Engineer: The target is an archaeal DUF4258 domain-containing protein: MWIEILLKKINRKNITITFSPHVFDRKEYWNLDLDKIEETIKLGKIFEKKCERPNKICFQRYFGKENITYIVITRFHKEFIEVKTTWPKKGR
The starting nanobody, numbered sequentially along its chain, is: QVQLQESGGGLVQPGGSLRLSCAASGDLSNIFRVGWYRQAPGHQRELVAVKYSSGSEVYTESVKGRFTISRDNARKMVYLQMNSLKPEDTAVYYCNARLLVPYYGGFTLVDYWGQGTQVTVSS

A model of the two together, with the target as the first chain:
């Protein structure tokens, strides 16, 4: 599938991750843990229903200590993965 | 660019105290977090304490109640007060700063590290 092909071309564990300036526009983003957002991209599961051709990939990862899931919507570029928007949700 | 220099390490008896200092220089305007990590011989570097720009603090379990991270923005200093020291606290301690820096019209996270300071707790 197109997602598998993209992930073979771009190693999400060893690439620069950038944050769009719009990530910081909303006040609720002041509570965002950027370390968890990076971990979600590197180790998280793909939420295929929110992915869009050719390069929009959604990652999600549950953090058990905080009982919180991060949702991270990205665009893949040749040399970096760009975080477009992200939000935490309570629970799995 | 950011440069970090640790000081305050040394030899101390069990139950003693040390205060580690980290002098920071360069462009500090976009710090996301500062922290202290440690590495004992034969072990991986581990988190000891971090302080986020929000004011939130996180400590590894083995140092809670004994160690305190603090930051003096005017002096560009990061501190680690270490009380009730134990032999298992023996390690090289590293100062860390993680910053948001401009990249391709957005921002990325970059880590800076000091050279480390030795803390030895032995009777």
């Amino acid at each position: 599938m197109w997602i598998e092909i993209l992930l073979k071309k771009i190693n999400r564990k060893n690439i620069t991750i950038t944050f769009s300036p719009h990530v910081f526009d909303r006040k609720e983003y002041w509570n965002l843990d950027l370390d968890k957002i990076e971990e979600t991209i590197k180790l998280g599961k793909i939420f295929e229903k929110k992915c869009e051709r050719p390069n929009k990939i959604c990652f999600q990862r549950y953090f058990g200590k905080e009982n919180i899931t991060y949702i991270v919507i990205t665009r893949f570029h040749k040399e970096f993965i760009e975080v477009k928007t992200t939000w935490p949700k309570k629970g799995r | 660019q950011v440069q970090l220099q640790e000081s305050g390490g040394g030899l101390v008896q069990p139950g003693g105290s040390l205060r580690l200092s980290c002098a920071a220089s360069g462009d500090l305007s976009n710090i996301f977090r500062v922290g202290w990590y440690r590495q004992a011989p034969g072990h991986q570097r581990e988190l000891v304490a971090v302080k986020y720009s929000s004011g939130s603090e996180v400590y590894t379990e083995s140092v809670k109640g004994r160690f305190t991270i603090s930051r003096d923005n005017a002096r560009k200093m990061v501190y680690l007060q270490m009380n009730s020291l134990k032999p298992e606290d023996t390690a090289v301690y590293y100062c860390n700063a993680r910053l948001l820096v401009p990249y391709y019209g957005g921002f990325t996270l970059v880590d800076y590290w000091g050279q480390g300071t030795q803390v030895t707790v032995s009777s």

Analyst: Nothing here is measured in a lab, so every structure and every effect is a computed prediction.

Engineer: Characterise the effect on binding of four nanobody substitutions: F to R at position 32, Y to L at 52, G to K at 105 and F to V at 107.

Analyst: Unfavourable: predicted binding suffers. In the parent, F32 in CDR1 rests on target L34, while F107 in CDR3 lies against target F24 and pairs backbones with target F19. Y52 and G105 only graze the target. The variant has no reliable pose. Losing two aromatic contacts may be responsible, but the substitutions cannot be separated.

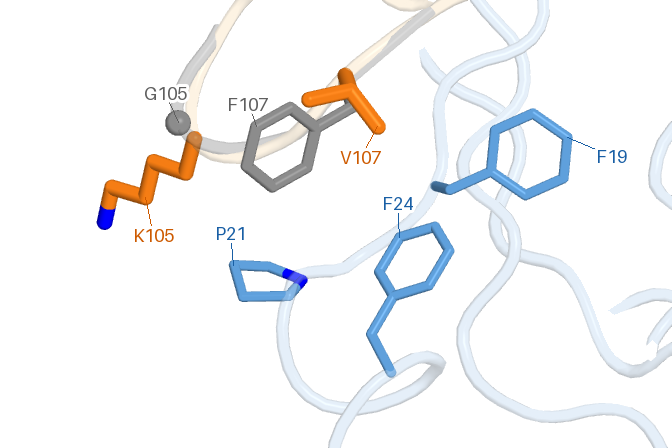
F to V at 107 and G to K at 105 near target F19, P21 and F24, with old side chains gray, new ones orange and target residues blue. Each close-up shows one of several predicted models, with close polar atoms joined by dashes; the text follows the consensus of the predictions, so the two can differ.

Engineer: Would ordering R to L at position 98, F to S at 107 and T to Q at 108 give me a better binder?

Analyst: No, a much worse one is predicted. The parent's R98 forms salt bridges with target D35 and E38, which leucine cannot make. Serine lacks the ring that meets target F24, and T108's hydrogen bond to the backbone of target I17 is also at risk. With no settled pose, the blame stays uncertain.

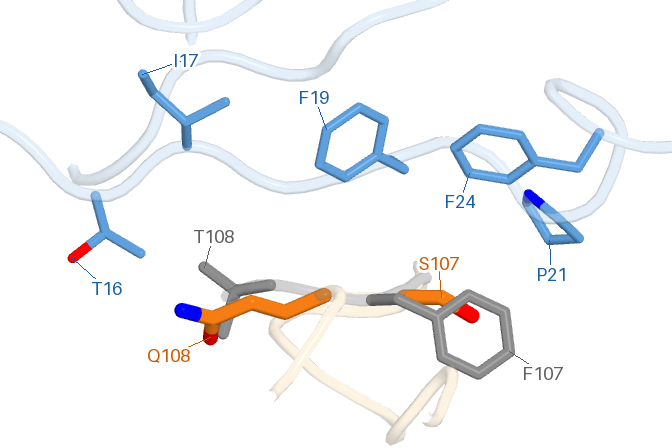
F to S at 107 and T to Q at 108, with target T16, I17, F19, P21 and F24.

Engineer: Say whether F to L at position 32 hurts or helps.

Analyst: It hurts predicted binding badly. The phenylalanine sits against target L34, and with leucine the complex cannot be placed confidently. Both are hydrophobic, so this site probably needs the reach or flat face of a ring.

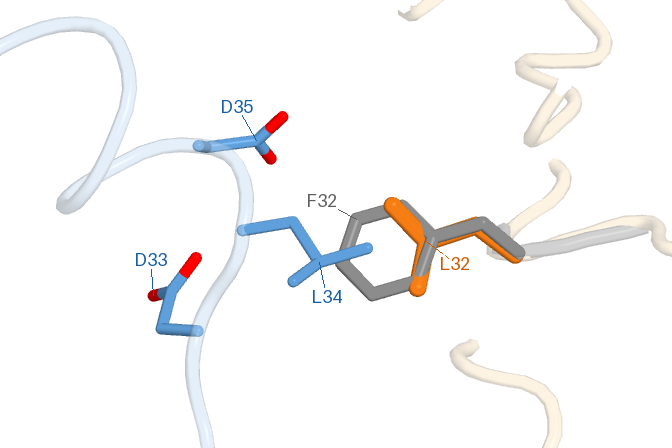
F to L at 32, overlaid on the parent's pose, beside target D33, L34 and D35.

Engineer: What is the effect of L to A at position 100?

Analyst: Very unfavourable: modelled binding falls sharply. L100 in CDR3 touches both F24 and L34 of the target, and the variant yields no dependable pose. A methyl group presumably cannot fill the space between those hydrophobic side chains.

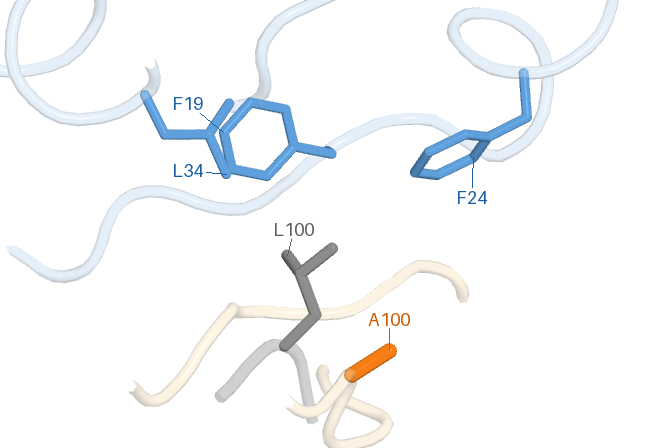
L to A at 100, with target F19, F24 and L34.

Engineer: Would F to Y at position 32 give me a better binder?

Analyst: Yes, a much better one is predicted. Tyrosine keeps the packing against target L34 and adds a hydrogen bond to that residue's backbone. The binder's T108 also gains contact with target T16. The likely advantage is a hydroxyl that anchors the ring without sacrificing its hydrophobic face. This variant becomes the parent.

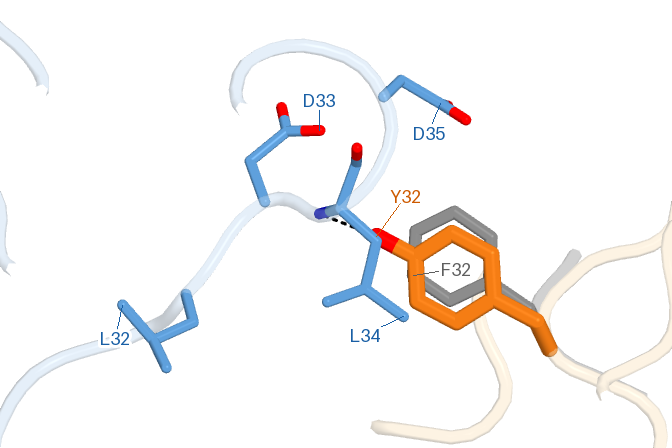
F to Y at 32, with target L32, D33, L34 and D35.

Engineer: Does it hurt or help to change S to T at position 56, L to M at 100 and T to N at 108?

Analyst: It hurts considerably in the prediction. S56 in CDR2 has no stable contact to lose, whereas L100 meets target F24 and L34, and T108 meets target T16 and I17. No clear pose emerges. These conservative substitutions both remove a branched shape, which may matter here.

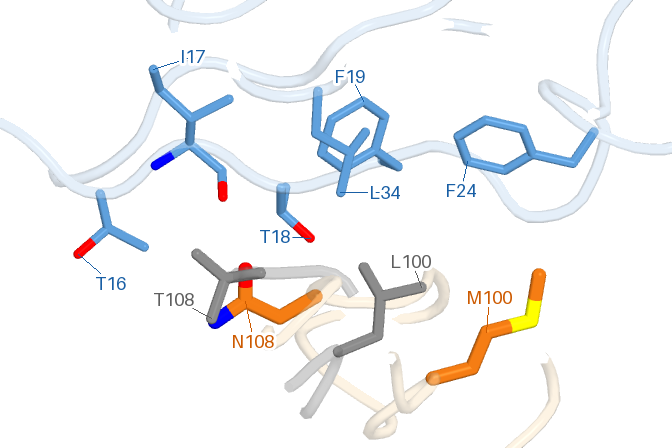
T to N at 108 and L to M at 100, with target T16 through F19, F24 and L34.

Engineer: Characterise G to N at position 106, F to Y at 107 and T to V at 108.

Analyst: Neutral: predicted binding is about the same. Where glycine only skimmed the surface, N106 hydrogen-bonds to target T18 and E82. Y107 keeps the phenylalanine's contacts and adds target P21. However, V108 loses the hydrogen bond to target I17, and the binder's Y103 and Y104 leave target F80. Gains and losses may cancel, and the parent stays.

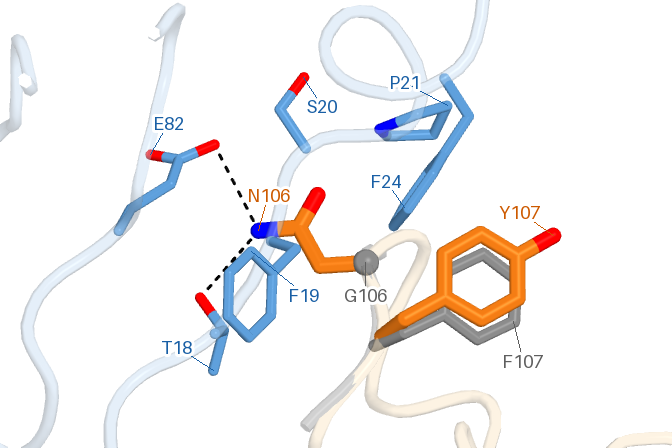
F to Y at 107 and G to N at 106, with target T18 through P21, F24 and E82.

Engineer: Should I order Y to F at position 32, Y to H at 103, T to V at 108 and L to F at 109?

Analyst: No, it is predicted to bind far worse. The parent's Y103 lies across target T16, T18 and F80, and its L109 against target F19, L34 and E38. Their replacements' contacts are unknown, as the pose is unresolved. Removing Y32's hydroxyl undoes the earlier gain, though the other substitutions may contribute.

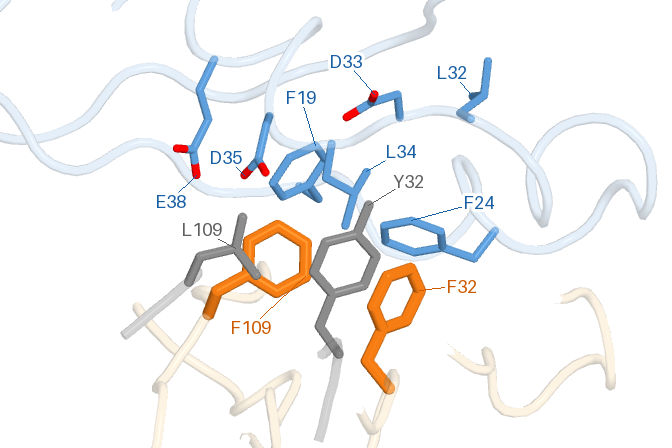
L to F at 109 and Y to F at 32, with target F19, F24, L32 through D35 and E38.

Engineer: Say whether S to I at position 53, Y to R at 104 and F to Y at 107 hurt or help.

Analyst: Together they help predicted binding. R104 retains the tyrosine's contact with target F80 and adds a salt bridge to target E79, a pairing that suits arginine's long stem and charged tip. Y107 preserves the contacts with target F19 and F24, position 53 still has no steady partner, and the binder's T108 slips off target T16. The salt bridge is a plausible but unisolated cause. All three carry forward.

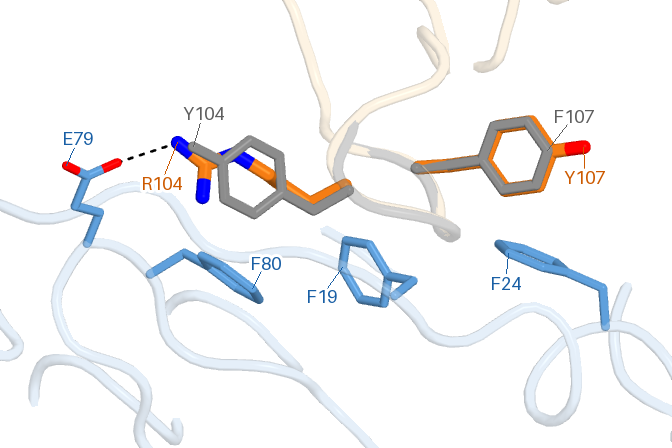
F to Y at 107 and Y to R at 104, with target F19, F24, E79 and F80.

Engineer: What is the effect of L to Y at position 100, Y to R at 107 and L to Y at 109?

Analyst: Unfavourable: computed binding drops steeply. In the parent, these residues cover the target's hydrophobic patch of F19, F24 and L34. The variant finds no convincing pose, perhaps because it crowds two larger rings and a charge onto that patch.

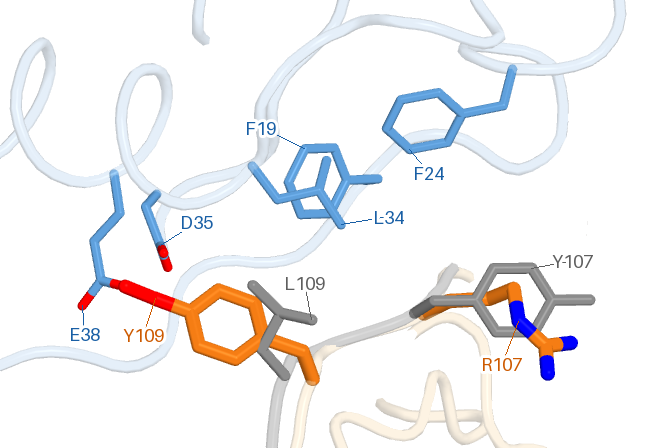
L to Y at 109 and Y to R at 107, with target F19, F24, L34, D35 and E38.

Engineer: Would I get a better binder from I to A at position 31, S to N at 54, S to R at 56 and V to D at 58?

Analyst: Yes, a better one is predicted. S54 only brushed target W30, but N54 packs against it and hydrogen-bonds to its backbone and to target N31. R56 forms a salt bridge with target D33, where serine made no lasting contact. Positions 31 and 58 have no steady partner before or after. The binder's Y107 gains target P21, while its Y52 loses a hydrogen bond to target D35. The longer polar side chains in CDR2 probably explain the gain, though neither is tested alone. All four join the parent.

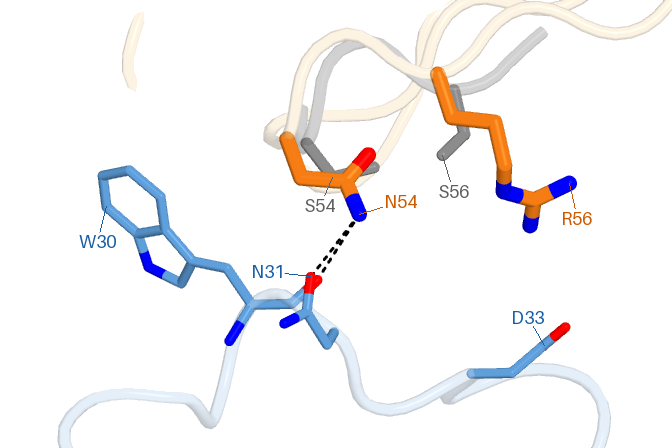
S to N at 54 and S to R at 56, with target W30, N31 and D33.

Engineer: Does Y to F at position 107 hurt or help?

Analyst: Neither, as predicted binding hardly moves. Phenylalanine makes the same backbone hydrogen bond with target F19 and the same contacts with target P21 and F24. This hydroxyl appears dispensable, unlike the one on the binder's Y32. The parent keeps tyrosine.

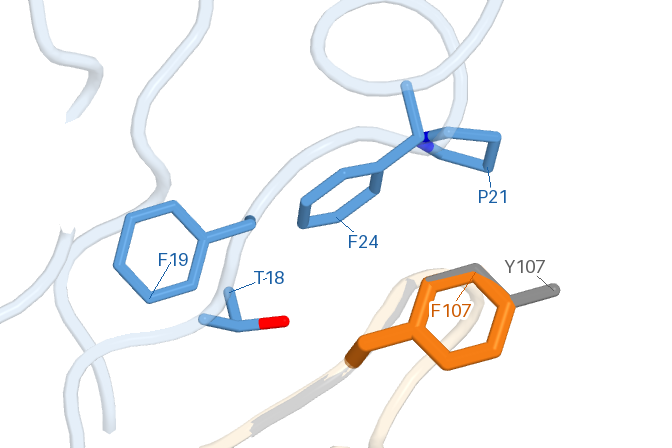
Y to F at 107, with target T18, F19, P21 and F24.

Engineer: Characterise R to L at position 33, R to L at 104, Y to R at 107 and L to I at 109.

Analyst: Strongly unfavourable for predicted binding. The leucines cannot replace the salt bridges from R33 to target D35 and from R104 to target E79. The other substitutions alter side chains that meet target F19, P21, F24 and L34. Without a trustworthy pose, lost charge pairing and disturbed packing both remain candidates.

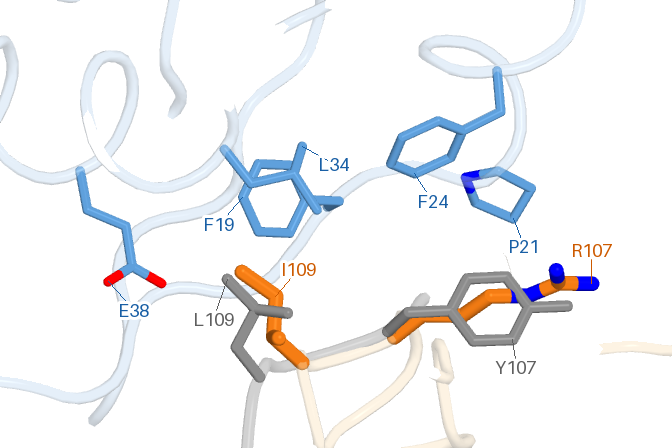
Y to R at 107 and L to I at 109, with target F19, P21, F24, L34 and E38.

Engineer: Would ordering I to R at position 53, R to L at 98, L to I at 100 and Y to G at 107 improve on the parent?

Analyst: No, a far weaker binder is expected. I53, which by now rests on target W30, becomes charged. Position 98 loses the charge that pairs with target D35 and E38, position 100 changes shape beside target L34, and glycine offers target F24 no side chain. The pose is undetermined, and no single cause stands out.

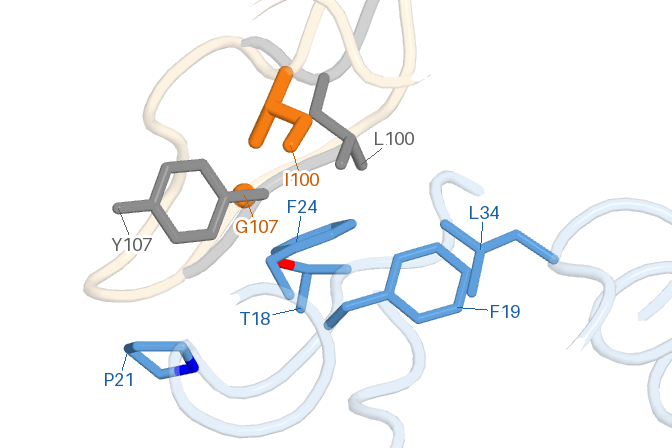
Y to G at 107 and L to I at 100, with target T18, F19, P21, F24 and L34.

Engineer: Say whether R to H at position 104 hurts or helps.

Analyst: Neither: modelled binding is essentially unchanged. Histidine still leans on target F80 but gives up the salt bridge to target E79. That bridge therefore seems optional, which weakens it as the explanation for the earlier gain. The parent keeps arginine.

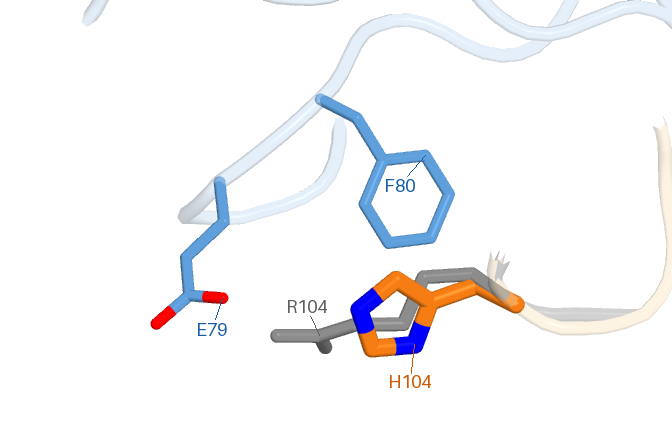
R to H at 104, with target E79 and F80.

Engineer: What is the effect of Y to F at position 32, R to H at 56, L to Y at 100 and Y to D at 107?

Analyst: Unfavourable: predicted binding suffers heavily, and no firm pose remains. Position 32 loses the hydroxyl suited to the backbone of target L34, and histidine is a poorer partner than arginine for target D33. A bulkier residue at 100 and an acid at 107 may also fit badly against target F24.

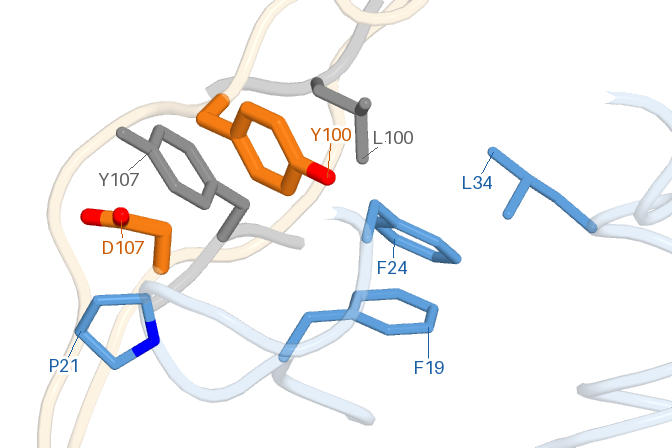
Y to D at 107 and L to Y at 100, with target F19, P21, F24 and L34.

Engineer: Would Y to L at position 107 give me a better binder?

Analyst: No, an equivalent one is predicted. Leucine lets go of target P21 but keeps the packing on target F24 and the backbone hydrogen bond with target F19. A sizeable hydrophobic side chain seems sufficient here, with or without a ring. The parent stays.

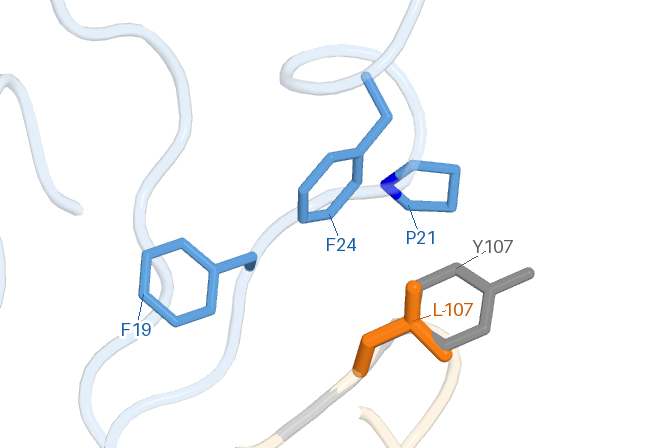
Y to L at 107, with target F19, P21 and F24.

Engineer: Does it hurt or help to change Y to R at position 52, R to H at 98, Y to F at 103 and L to G at 109?

Analyst: It hurts predicted binding greatly. H98 loses the salt bridges to target D35 and E38, and G109 loses the packing on target F19 and L34. R52 pairs with target D33, but the binder's R56 loses that same partner, and its N54 loses target N31. F103 keeps the tyrosine's contacts, and the binder's Y32 gains a hydrogen bond to the backbone of target L32. The losses at 98 and 109 probably dominate.

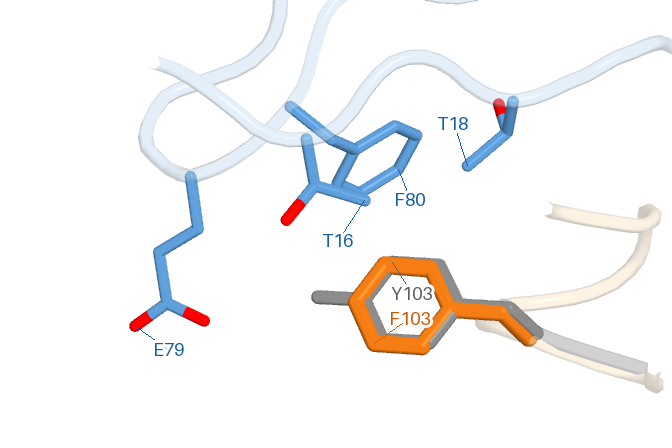
Y to F at 103, with target T16, T18, E79 and F80.

Engineer: Which design is best overall?

Analyst: The current parent, with A31, Y32, I53, N54, R56, D58, R104 and Y107, has a confidently modelled interface and is predicted to bind far better than the start: QVQLQESGGGLVQPGGSLRLSCAASGDLSNAYRVGWYRQAPGHQRELVAVKYINGREDYTESVKGRFTISRDNARKMVYLQMNSLKPEDTAVYYCNARLLVPYRGGYTLVDYWGQGTQVTVSS

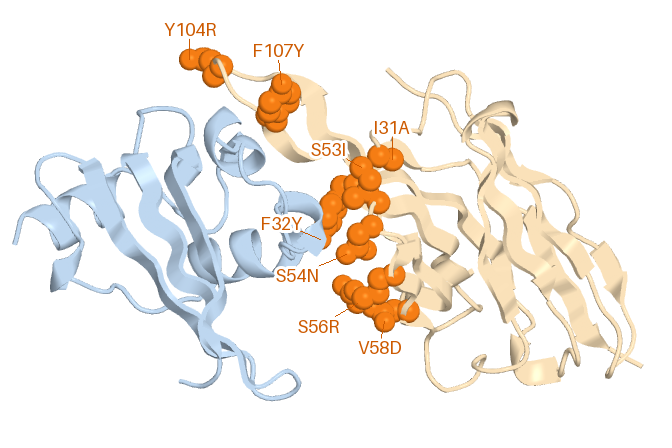
The final complex, with the target pale blue, the binder pale orange and side chains that differ from the start as orange spheres.

Engineer: What does this target want from a binder?

Analyst: The predictions favour hydrophobic cover for target F19, F24 and L34, supplied by the binder's L100, L109 and a tyrosine, phenylalanine or leucine at 107. The clearest single-substitution evidence supports tyrosine at 32, which both packs and hydrogen-bonds at target L34, and leucine over alanine at 100.

Around that core, they favour the binder's R33, R56 and R98 facing acidic target D33, D35 and E38, with I53 and N54 at target W30, although none is tested alone. In CDR3, Y103 and either arginine or histidine at 104 cover target F80, while positions 107 and 108 hydrogen-bond to the target's strand.

They argue against losing the ring or hydroxyl at 32 and against shrinking L100. On the weaker evidence of combined substitutions, they also disfavour replacing R98 or L109, or putting a small or charged residue at 107.